A leucine in a loop of the target, a C-type lectin domain-containing protein from Mytilus, is the landmark of this binding site, with framework and CDR side chains of a nanobody (VHH) gathered around it. Every structure and binding effect described here is computed, not measured.

Target: MRIQFVAALLCLVIFLHSEGKRQDNSHYKGKAKGPYKVRTKSHNELNGKEHNHDKCKSKGDPTKQCEAPCKTLSTTCPEGYSKLTNQSISPNCYLFEGNRTSDRPRWYAALARCISTPGAYLWIPETIEEADAIRDKFNIDGIDVHIGANNLIDSDTYVYAVTNDTFDWDNLPFGEQNGLLETLDGCMELEFNQNGIPNFVWDSDPCSSNEEAYICEFPIAQSS

Starting nanobody: QVQLVESGGGLVQAGGSLRLSCAASGFNINDNKEGWYRQAPGKQRELVAAISPSGTPRYADFVKGRFTISRGNAKNTVYLQMNSLSVEDTAVYYCATVLLDPEDLALDTYWGQGTQVTVSS

The predicted pose of the binder on its target:
């Protein structure tokens, strides 16, 4: 499941950086339809089937073709990342930054810091068990964190930055919402309220000004 | 240099109409999300309407079908047609855009100077 999001995020960031062009429409290569995409110098791209190791053939096999580079998942966490105690909740590696207010970036800077580790991305919360485990792991209390969703692409809807799947405010994965933010540049956050009361709250604030802590997620091979 | 210049504000009677214009320079409005905000005395600035690069409009709930946002592509201009105005619509109206610099990954909001709309009863 989560393996697929890594390759899409890598492709997005590499796309945004690889074009590096300065123009009046400085976002247009990463923003063919969306105003806020950034082009990168190179990319890996996943198309639909997100377990590439099942379908991708090695470059050395003359009878087979791989249209995009195969990506094999790591079996160990990158430096500074660590796993959850209960890996049946998630096999992935996590990093938390921004415990001090002075270390809290805006959303795009947080994203850039996560992807500086190849294969990592801003955390995409999927289950309450995952969020609880992260709270316990990092001893988070009364702190909000950036998460991997925004309304910056050419639509009025919030989407997950890695998959472009629509985020549905009326059908949250868990927790509560703090109302839909009315802004041109909405970036999502998850609130880890004091003592868990109320428990997790999904919110959105302006990407251009809001500074929060963040969690990076790194996918890892599941044991079979 | 990015600039946004609003015009078309003024005094209007309740039930009347105004058309606001936002002339943009230094960027292409067709490639970016554009919006209109307003700020009444003693209140926070709030989004009124937005239009995506594809031309899809969005409106705050208080608009209730009375306003229409649009683009004039040939003039690099964003419009807000405001109909059925009421005293509660009295505010300074601002045009805004958000631009991402791909080299610095810096996201900044650019504002016009604002145009006053005053609705008398």
């Amino acid at each position: 499941m989560r393996i697929q999001f890594v390759a899409a995020l890598l492709c997005l960031v590499i796309f945004l950086h690889s074009e590096g062009k300065r123009q009046d429409n400085s976002h247009y290569k990463g923003k063919a339809k969306g105003p806020y995409k950034v082009r990168t110098k190179s990319h890996n791209e996943l198309n639909g089937k997100e377990h590439n190791h099942d379908k991708c053939k090695s470059k050395g096999d003359p009878t087979k073709q791989c249209e995009a580079p195969c990506k094999t998942l790591s079996t160990t966490c990158p430096e500074g990342y660590s796993k959850l105690t209960n890996q049946s909740i998630s096999p992935n590696c996590y990093l938390f930054e921004g415990n001090r207010t002075s270390d809290r970036p805006r959303w795009y800077a947080a994203l850039a810091r996560c992807i500086s580790t190849p294969g990592a991305y801003l955390w995409i919360p999927e289950t309450i068990e995952e969020a609880d485990a992260i709270r316990d792991k990092f001893n988070i209390d009364g702190i909000d964190v950036h998460i991997g969703a925004n309304n910056l692409i050419d639509s009025d809807t919030y989407v997950y930055a890695v998959t472009n799947d629509t985020f549905d405010w009326d059908n949250l994965p868990f927790g509560e919402q703090n109302g839909l933010l009315e802004t041109l540049d909405g970036c999502m956050e998850l609130e880890f309220n004091q003592n868990g009361i109320p428990n997790f709250v999904w919110d959105s604030d302006p990407c251009s000004s809001n500074e929060e802590a963040y969690i990076c997620e790194f996918p890892i091979a599941q044991s079979s | 240099q990015v600039q946004l210049v609003e015009s078309g504000g003024g005094l209007v009677q309740a039930g009347g109409s105004l058309r606001l214009s936002c002339a943009a320079s230094g960027f292409n409005i067709n490639d970016n999300k554009e919006g209109w905000y307003r700020q009444a005395p003693g209140k926070q600035r709030e989004l009124v309407a937005a239009i995506s690069p594809s031309g899809t409009p969005r409106y705050a709930d208080f608009v209730k079908g009375r306003f229409t946002i649009s683009r004039g592509n040939a003039k690099n201009t964003v419009y807000l047609q405001m109909n059925s105005l009421s005293v509660e619509d009295t505010a300074v109206y601002y045009c805004a855009t958000v631009l991402l610099d791909p080299e610095d990954l810096a996201l900044d909001t650019y504002w016009g100077q604002g145009t006053q709309v005053t609705v008398s009863s």

Numbering runs sequentially along each chain, not by an antibody scheme. The leucine is target L184, contacted by binder K33, Y37, L47 and V98. The binder's CDR2 meets target D156 and E182, while CDR3 reaches target R106 and the helical Y108. Each variant is made from and compared with the current lead, initially the starting nanobody.

What does S52R do in the binder's CDR2?

Result: The predicted effect is negative. S52 only grazes target D154 and D156, and the arginine variant cannot be placed reliably. Despite the nearby acids, there may be too little room for so long a side chain. S52 stays.

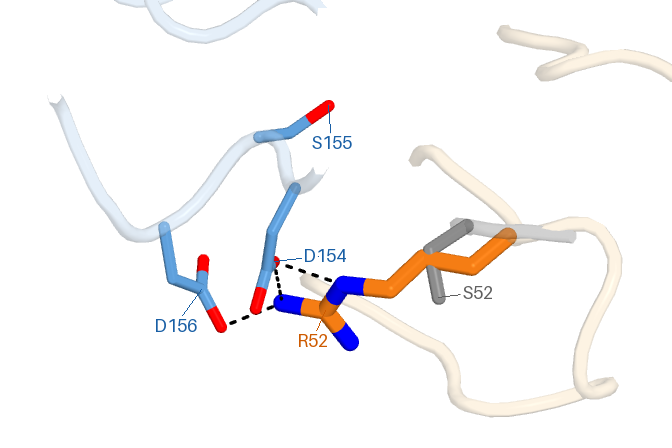
S52R beside target D154, S155 and D156, with the old side chain gray, the new one orange and target residues blue. The close-ups each come from a single predicted structure, whose polar contacts are dashed; a bond that most other predictions lack is treated as absent in the text.

How does the binder fare with R58K/P102S, in CDR2 and CDR3?

Result: The pair has a positive predicted effect and becomes the current lead. R58 rests against target D156 and forms a salt bridge with E182. In a shifted pose, K58 bridges both acids and also contacts target S155. P102 has no stable contact, and S102 merely brushes target R2. Lysine may fit better between the acids, but neither mutation is tested alone.

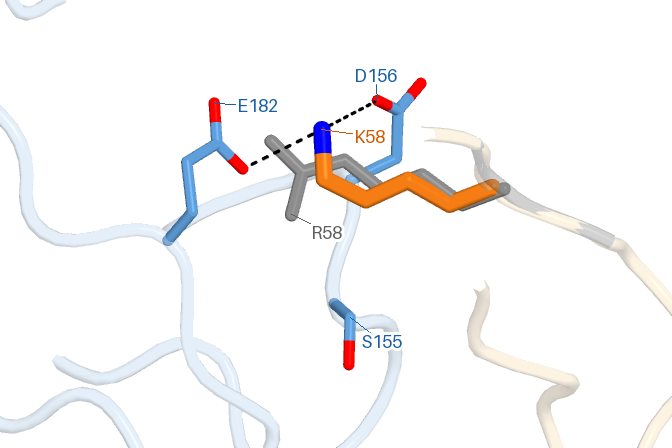
R58K with target S155, D156 and E182, the old binder overlaid on the new pose.

What follows from T97R/L99P at the start of CDR3?

Result: The predicted effect is strongly negative, and both are dropped. Binder T97 lightly touches target L184 and L99 lies against target I3, whereas the variant has no dependable pose. Arginine could crowd the interface, or proline could distort the backbone.

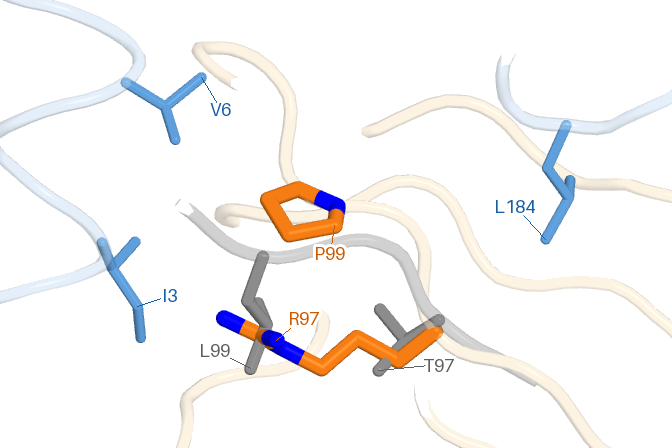
T97R/L99P overlaid on the earlier pose, with target I3, V6 and L184.

Does N32S in CDR1 make a difference?

Result: The predicted effect is neutral, so N32 remains. The asparagine makes no lasting contact, and serine only skims target F5. Binder D101 gains a contact with target R2, without evident benefit.

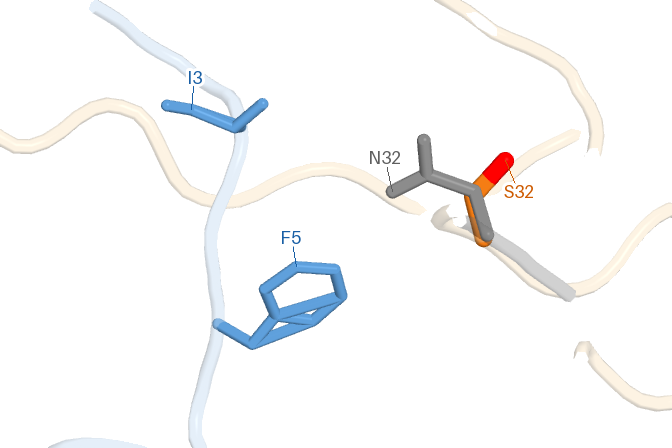
N32S near target I3 and F5.

What about K33L, the next position in the binder?

Result: This mutation has a strongly negative predicted effect and is discarded. Binder K33 hydrogen-bonds to target S155 and the backbones of N151 and L184, while lying against L152, S155 and L184. With leucine, no reliable pose emerges. Leucine offers hydrocarbon but no side-chain donor, which suggests that the lysine's polar tip matters.

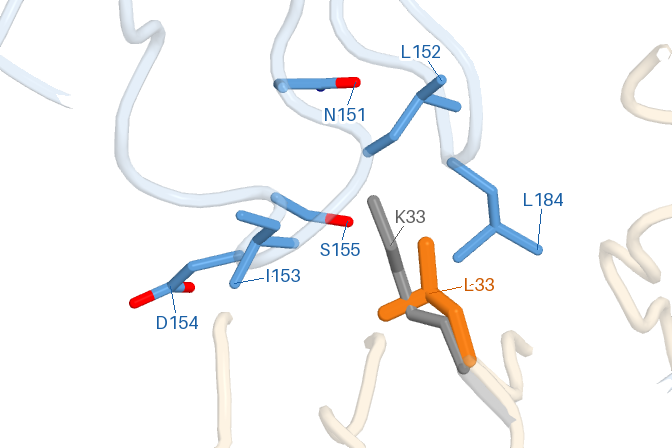
K33L overlaid on the earlier pose, with target N151 through S155 and L184.

How does L100T in CDR3 compare?

Result: Its predicted effect is negative. L100 leans on target Y108, but threonine finds no stable partner. The pose moves, and binder K33 loses its contact with target L152. A shorter, more polar side chain probably covers the aromatic ring less well, and L100 is kept.

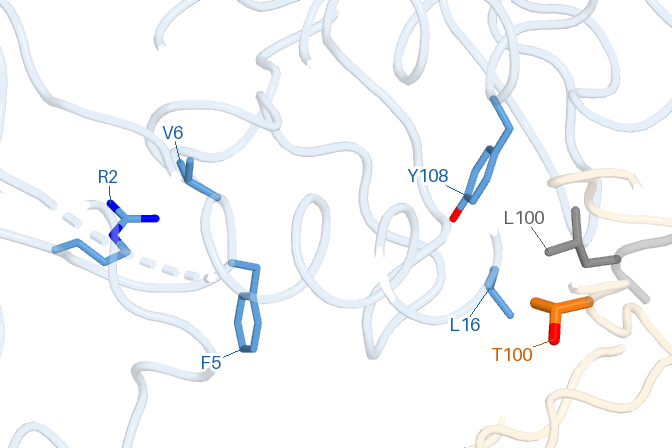
L100T with target R2, F5, V6, L16 and Y108.

What happens with K58R/L107S, which restores the CDR2 arginine and alters CDR3?

Result: Together they have a strongly negative predicted effect, and neither is kept. R58 retains the salt bridges to target D156 and E182 but loses S155. L107 sits against target Y108 and L152, while S107 keeps Y108, loses L152 and makes a backbone hydrogen bond to R106. The pose shifts, bringing binder L105 onto target A112. Lost hydrophobic packing is a plausible cause, though the arginine may contribute.

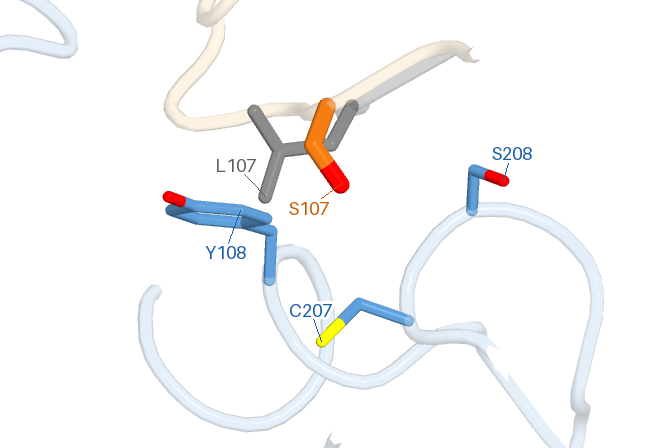
L107S with target Y108, C207 and S208, the old binder overlaid on the new pose.

What does histidine do at binder position 33, in K33H?

Result: The predicted effect is strongly negative, leaving K33 in place. The lysine's hydrogen bonds to target N151, S155 and L184 give way to a complex too uncertain to interpret. Histidine can donate hydrogen bonds, but its rigid, mostly neutral ring presumably cannot stand in for a flexible chain with a charged tip.

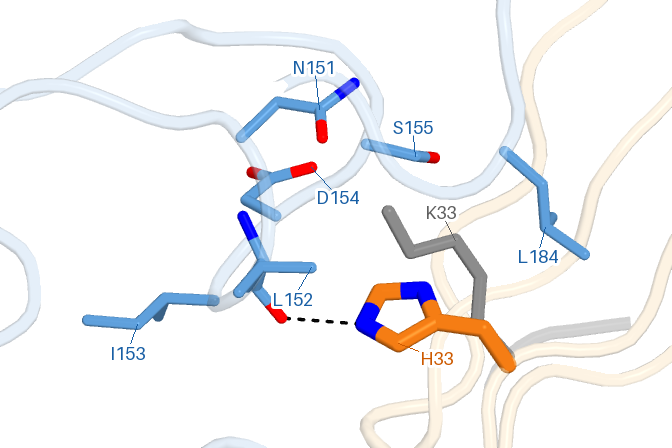
K33H with target N151 through S155 and L184.

What comes of A106D in CDR3?

Result: A strongly positive predicted effect makes this variant the current lead. Binder A106 hardly reaches target R106, whereas aspartate settles against it and forms a salt bridge. As the pose adjusts, binder D104 also pairs with R106. Arginine's broad, positively charged end can engage several carboxylates, which likely explains the gain.

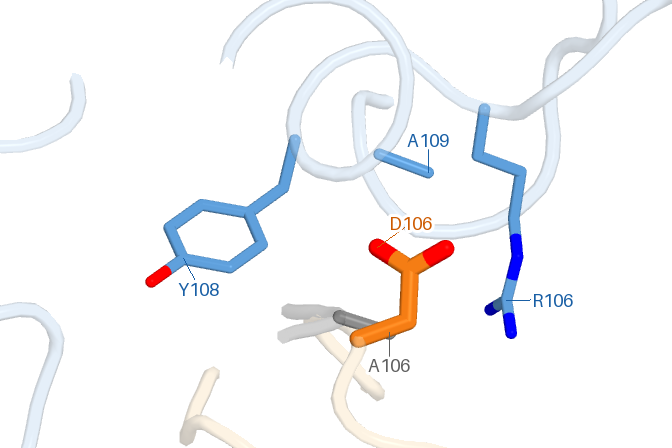
A106D with target R106, Y108 and A109, the old binder overlaid on the new pose.

And if that position becomes tryptophan, in D106W?

Result: The predicted effect is strongly negative, so D106 stays. Tryptophan still contacts target R106, but the salt bridges from binder positions 104 and 106 disappear. The altered pose puts binder D61 near the like-charged target E182. New contacts, binder P53 with target F5 and binder L100 with target L9, do not compensate. Charge appears to matter more here than bulk.

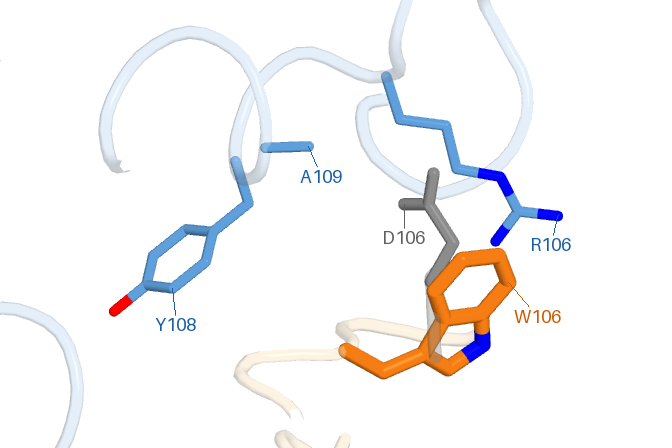
D106W beside target R106, Y108 and A109.

How does G35F/D101E, spanning CDR1 and CDR3, turn out?

Result: The pair is rejected, its predicted effect strongly negative. Binder G35 just touches target L184, D101 has no consistent partner, and the variant yields no trustworthy pose. A phenyl ring may take up space that L184 needs, although D101E cannot be ruled out.

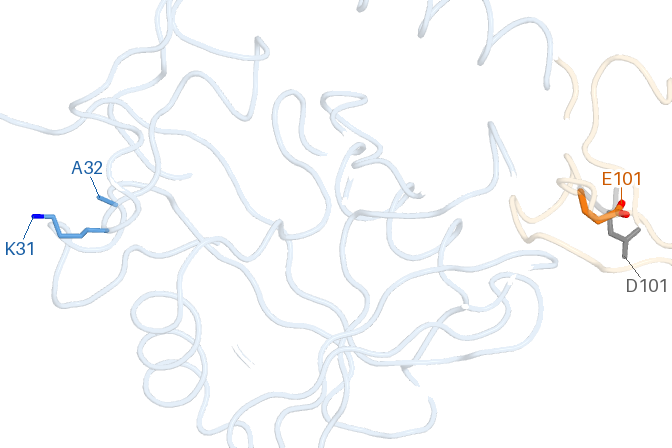
D101E near target K31 and A32.

What does the combination N32S/L107I do?

Result: The predicted effect is neutral, and the current lead is unchanged. Binder position 32 makes no firm contact either way. Like leucine, I107 lies against target Y108 and L152 and hydrogen-bonds through its backbone to R106. The pose shifts, and binder T109 gains a hydrogen bond to target D185. A similar aliphatic side chain seems acceptable at 107.

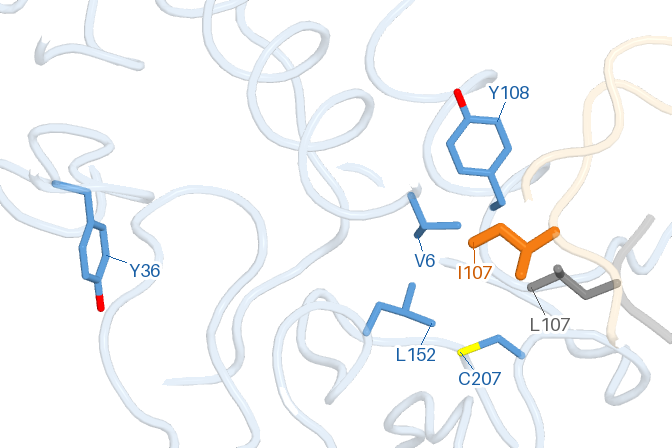
L107I with target V6, Y36, Y108, L152 and C207.

What if the binder's CDR1 lysine shrinks to serine, in K33S?

Result: Serine has a negative predicted effect and is not adopted. The hydrogen bonds to the target N151 and L184 backbones vanish, along with the packing against L184. In a changed pose, S33 bonds to the backbone of target S155 instead. Being small and polar may make it less disruptive than leucine or histidine, though it lacks lysine's reach.

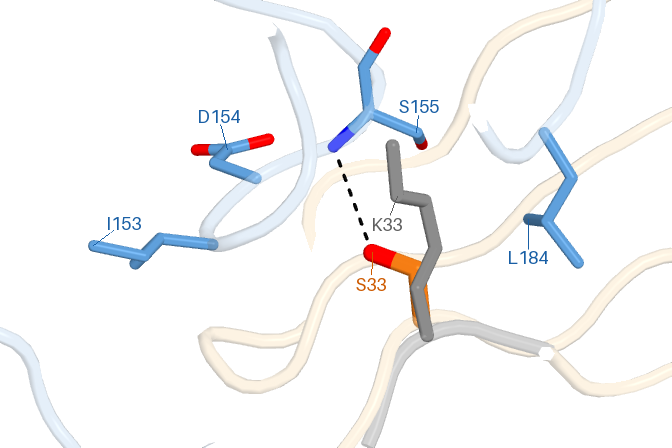
K33S with target I153, D154, S155 and L184, the old binder overlaid on the new pose.

How does an aromatic ring fare in CDR3, with L107Y?

Result: The predicted effect is negative, and L107 remains. Tyrosine preserves the contacts with target R106, Y108 and L152, and adds packing against target Y28 and a hydrogen bond to its backbone. The pose moves, but the contacts do not explain the decline.

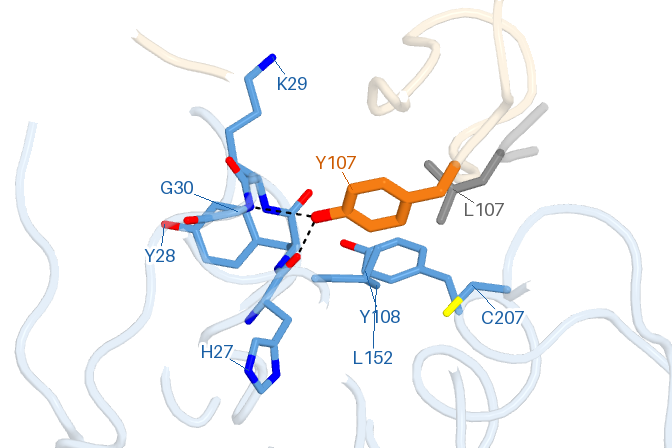
L107Y with target H27 through G30, Y108, L152 and C207.

What is the effect of S102G/D104R in CDR3?

Result: It is predicted to be negative, and neither mutation is retained. Binder position 102 has no stable contact before or after. D104 forms a salt bridge with target R106, whereas R104 sets a positive charge beside it in a shifted pose. Repulsion is the likely cause, though glycine could also loosen the loop.

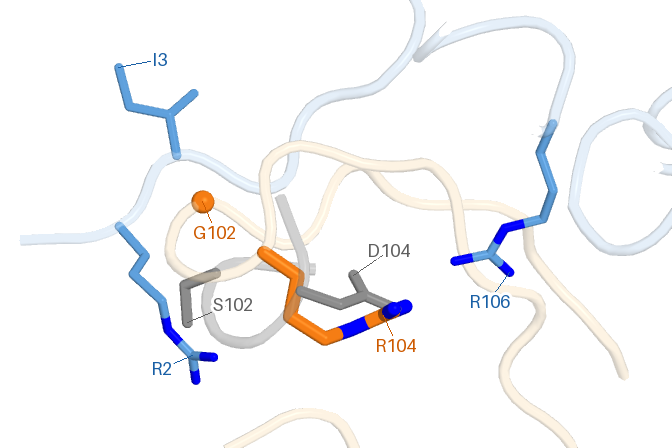
S102G/D104R with target R2, I3 and R106, the old binder overlaid on the new pose.

The best design in the series carries R58K/P102S/A106D. Relative to the start, the predicted effect is strongly positive, and the interface is modelled with confidence.

Its sequence is: QVQLVESGGGLVQAGGSLRLSCAASGFNINDNKEGWYRQAPGKQRELVAAISPSGTPKYADFVKGRFTISRGNAKNTVYLQMNSLSVEDTAVYYCATVLLDSEDLDLDTYWGQGTQVTVSS

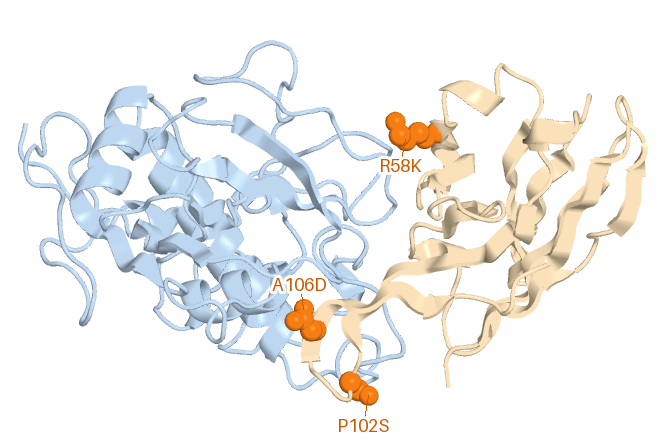
The whole final complex, with the target pale blue, the binder pale orange and side chains that differ from the start as orange spheres.

What does this target want from a binder?

The predictions favor acidic CDR3 side chains around target R106: binder D104, D106 and D108, with the clearest evidence for D106. They favor lysine at binder position 33, reaching the target N151 and L184 backbones, over every replacement tried. Binder K58 complements target D156 and E182, though its advantage over arginine is not isolated. Target Y108 is best matched by aliphatic residues, leucine at binder position 100 and leucine or isoleucine at 107. Binder Y37, L47 and V98 hold the target loop from E182 to D185, and T109 bonds to target S208, but alternatives there are untested.

The predictions disfavor arginine at binder position 52 and aromatic rings at 106 or 107. With less certainty, because the mutations come in pairs, they also argue against bulk at 35 or 97 beside target L184, proline at 99, serine at 107 and positive charge facing target R106.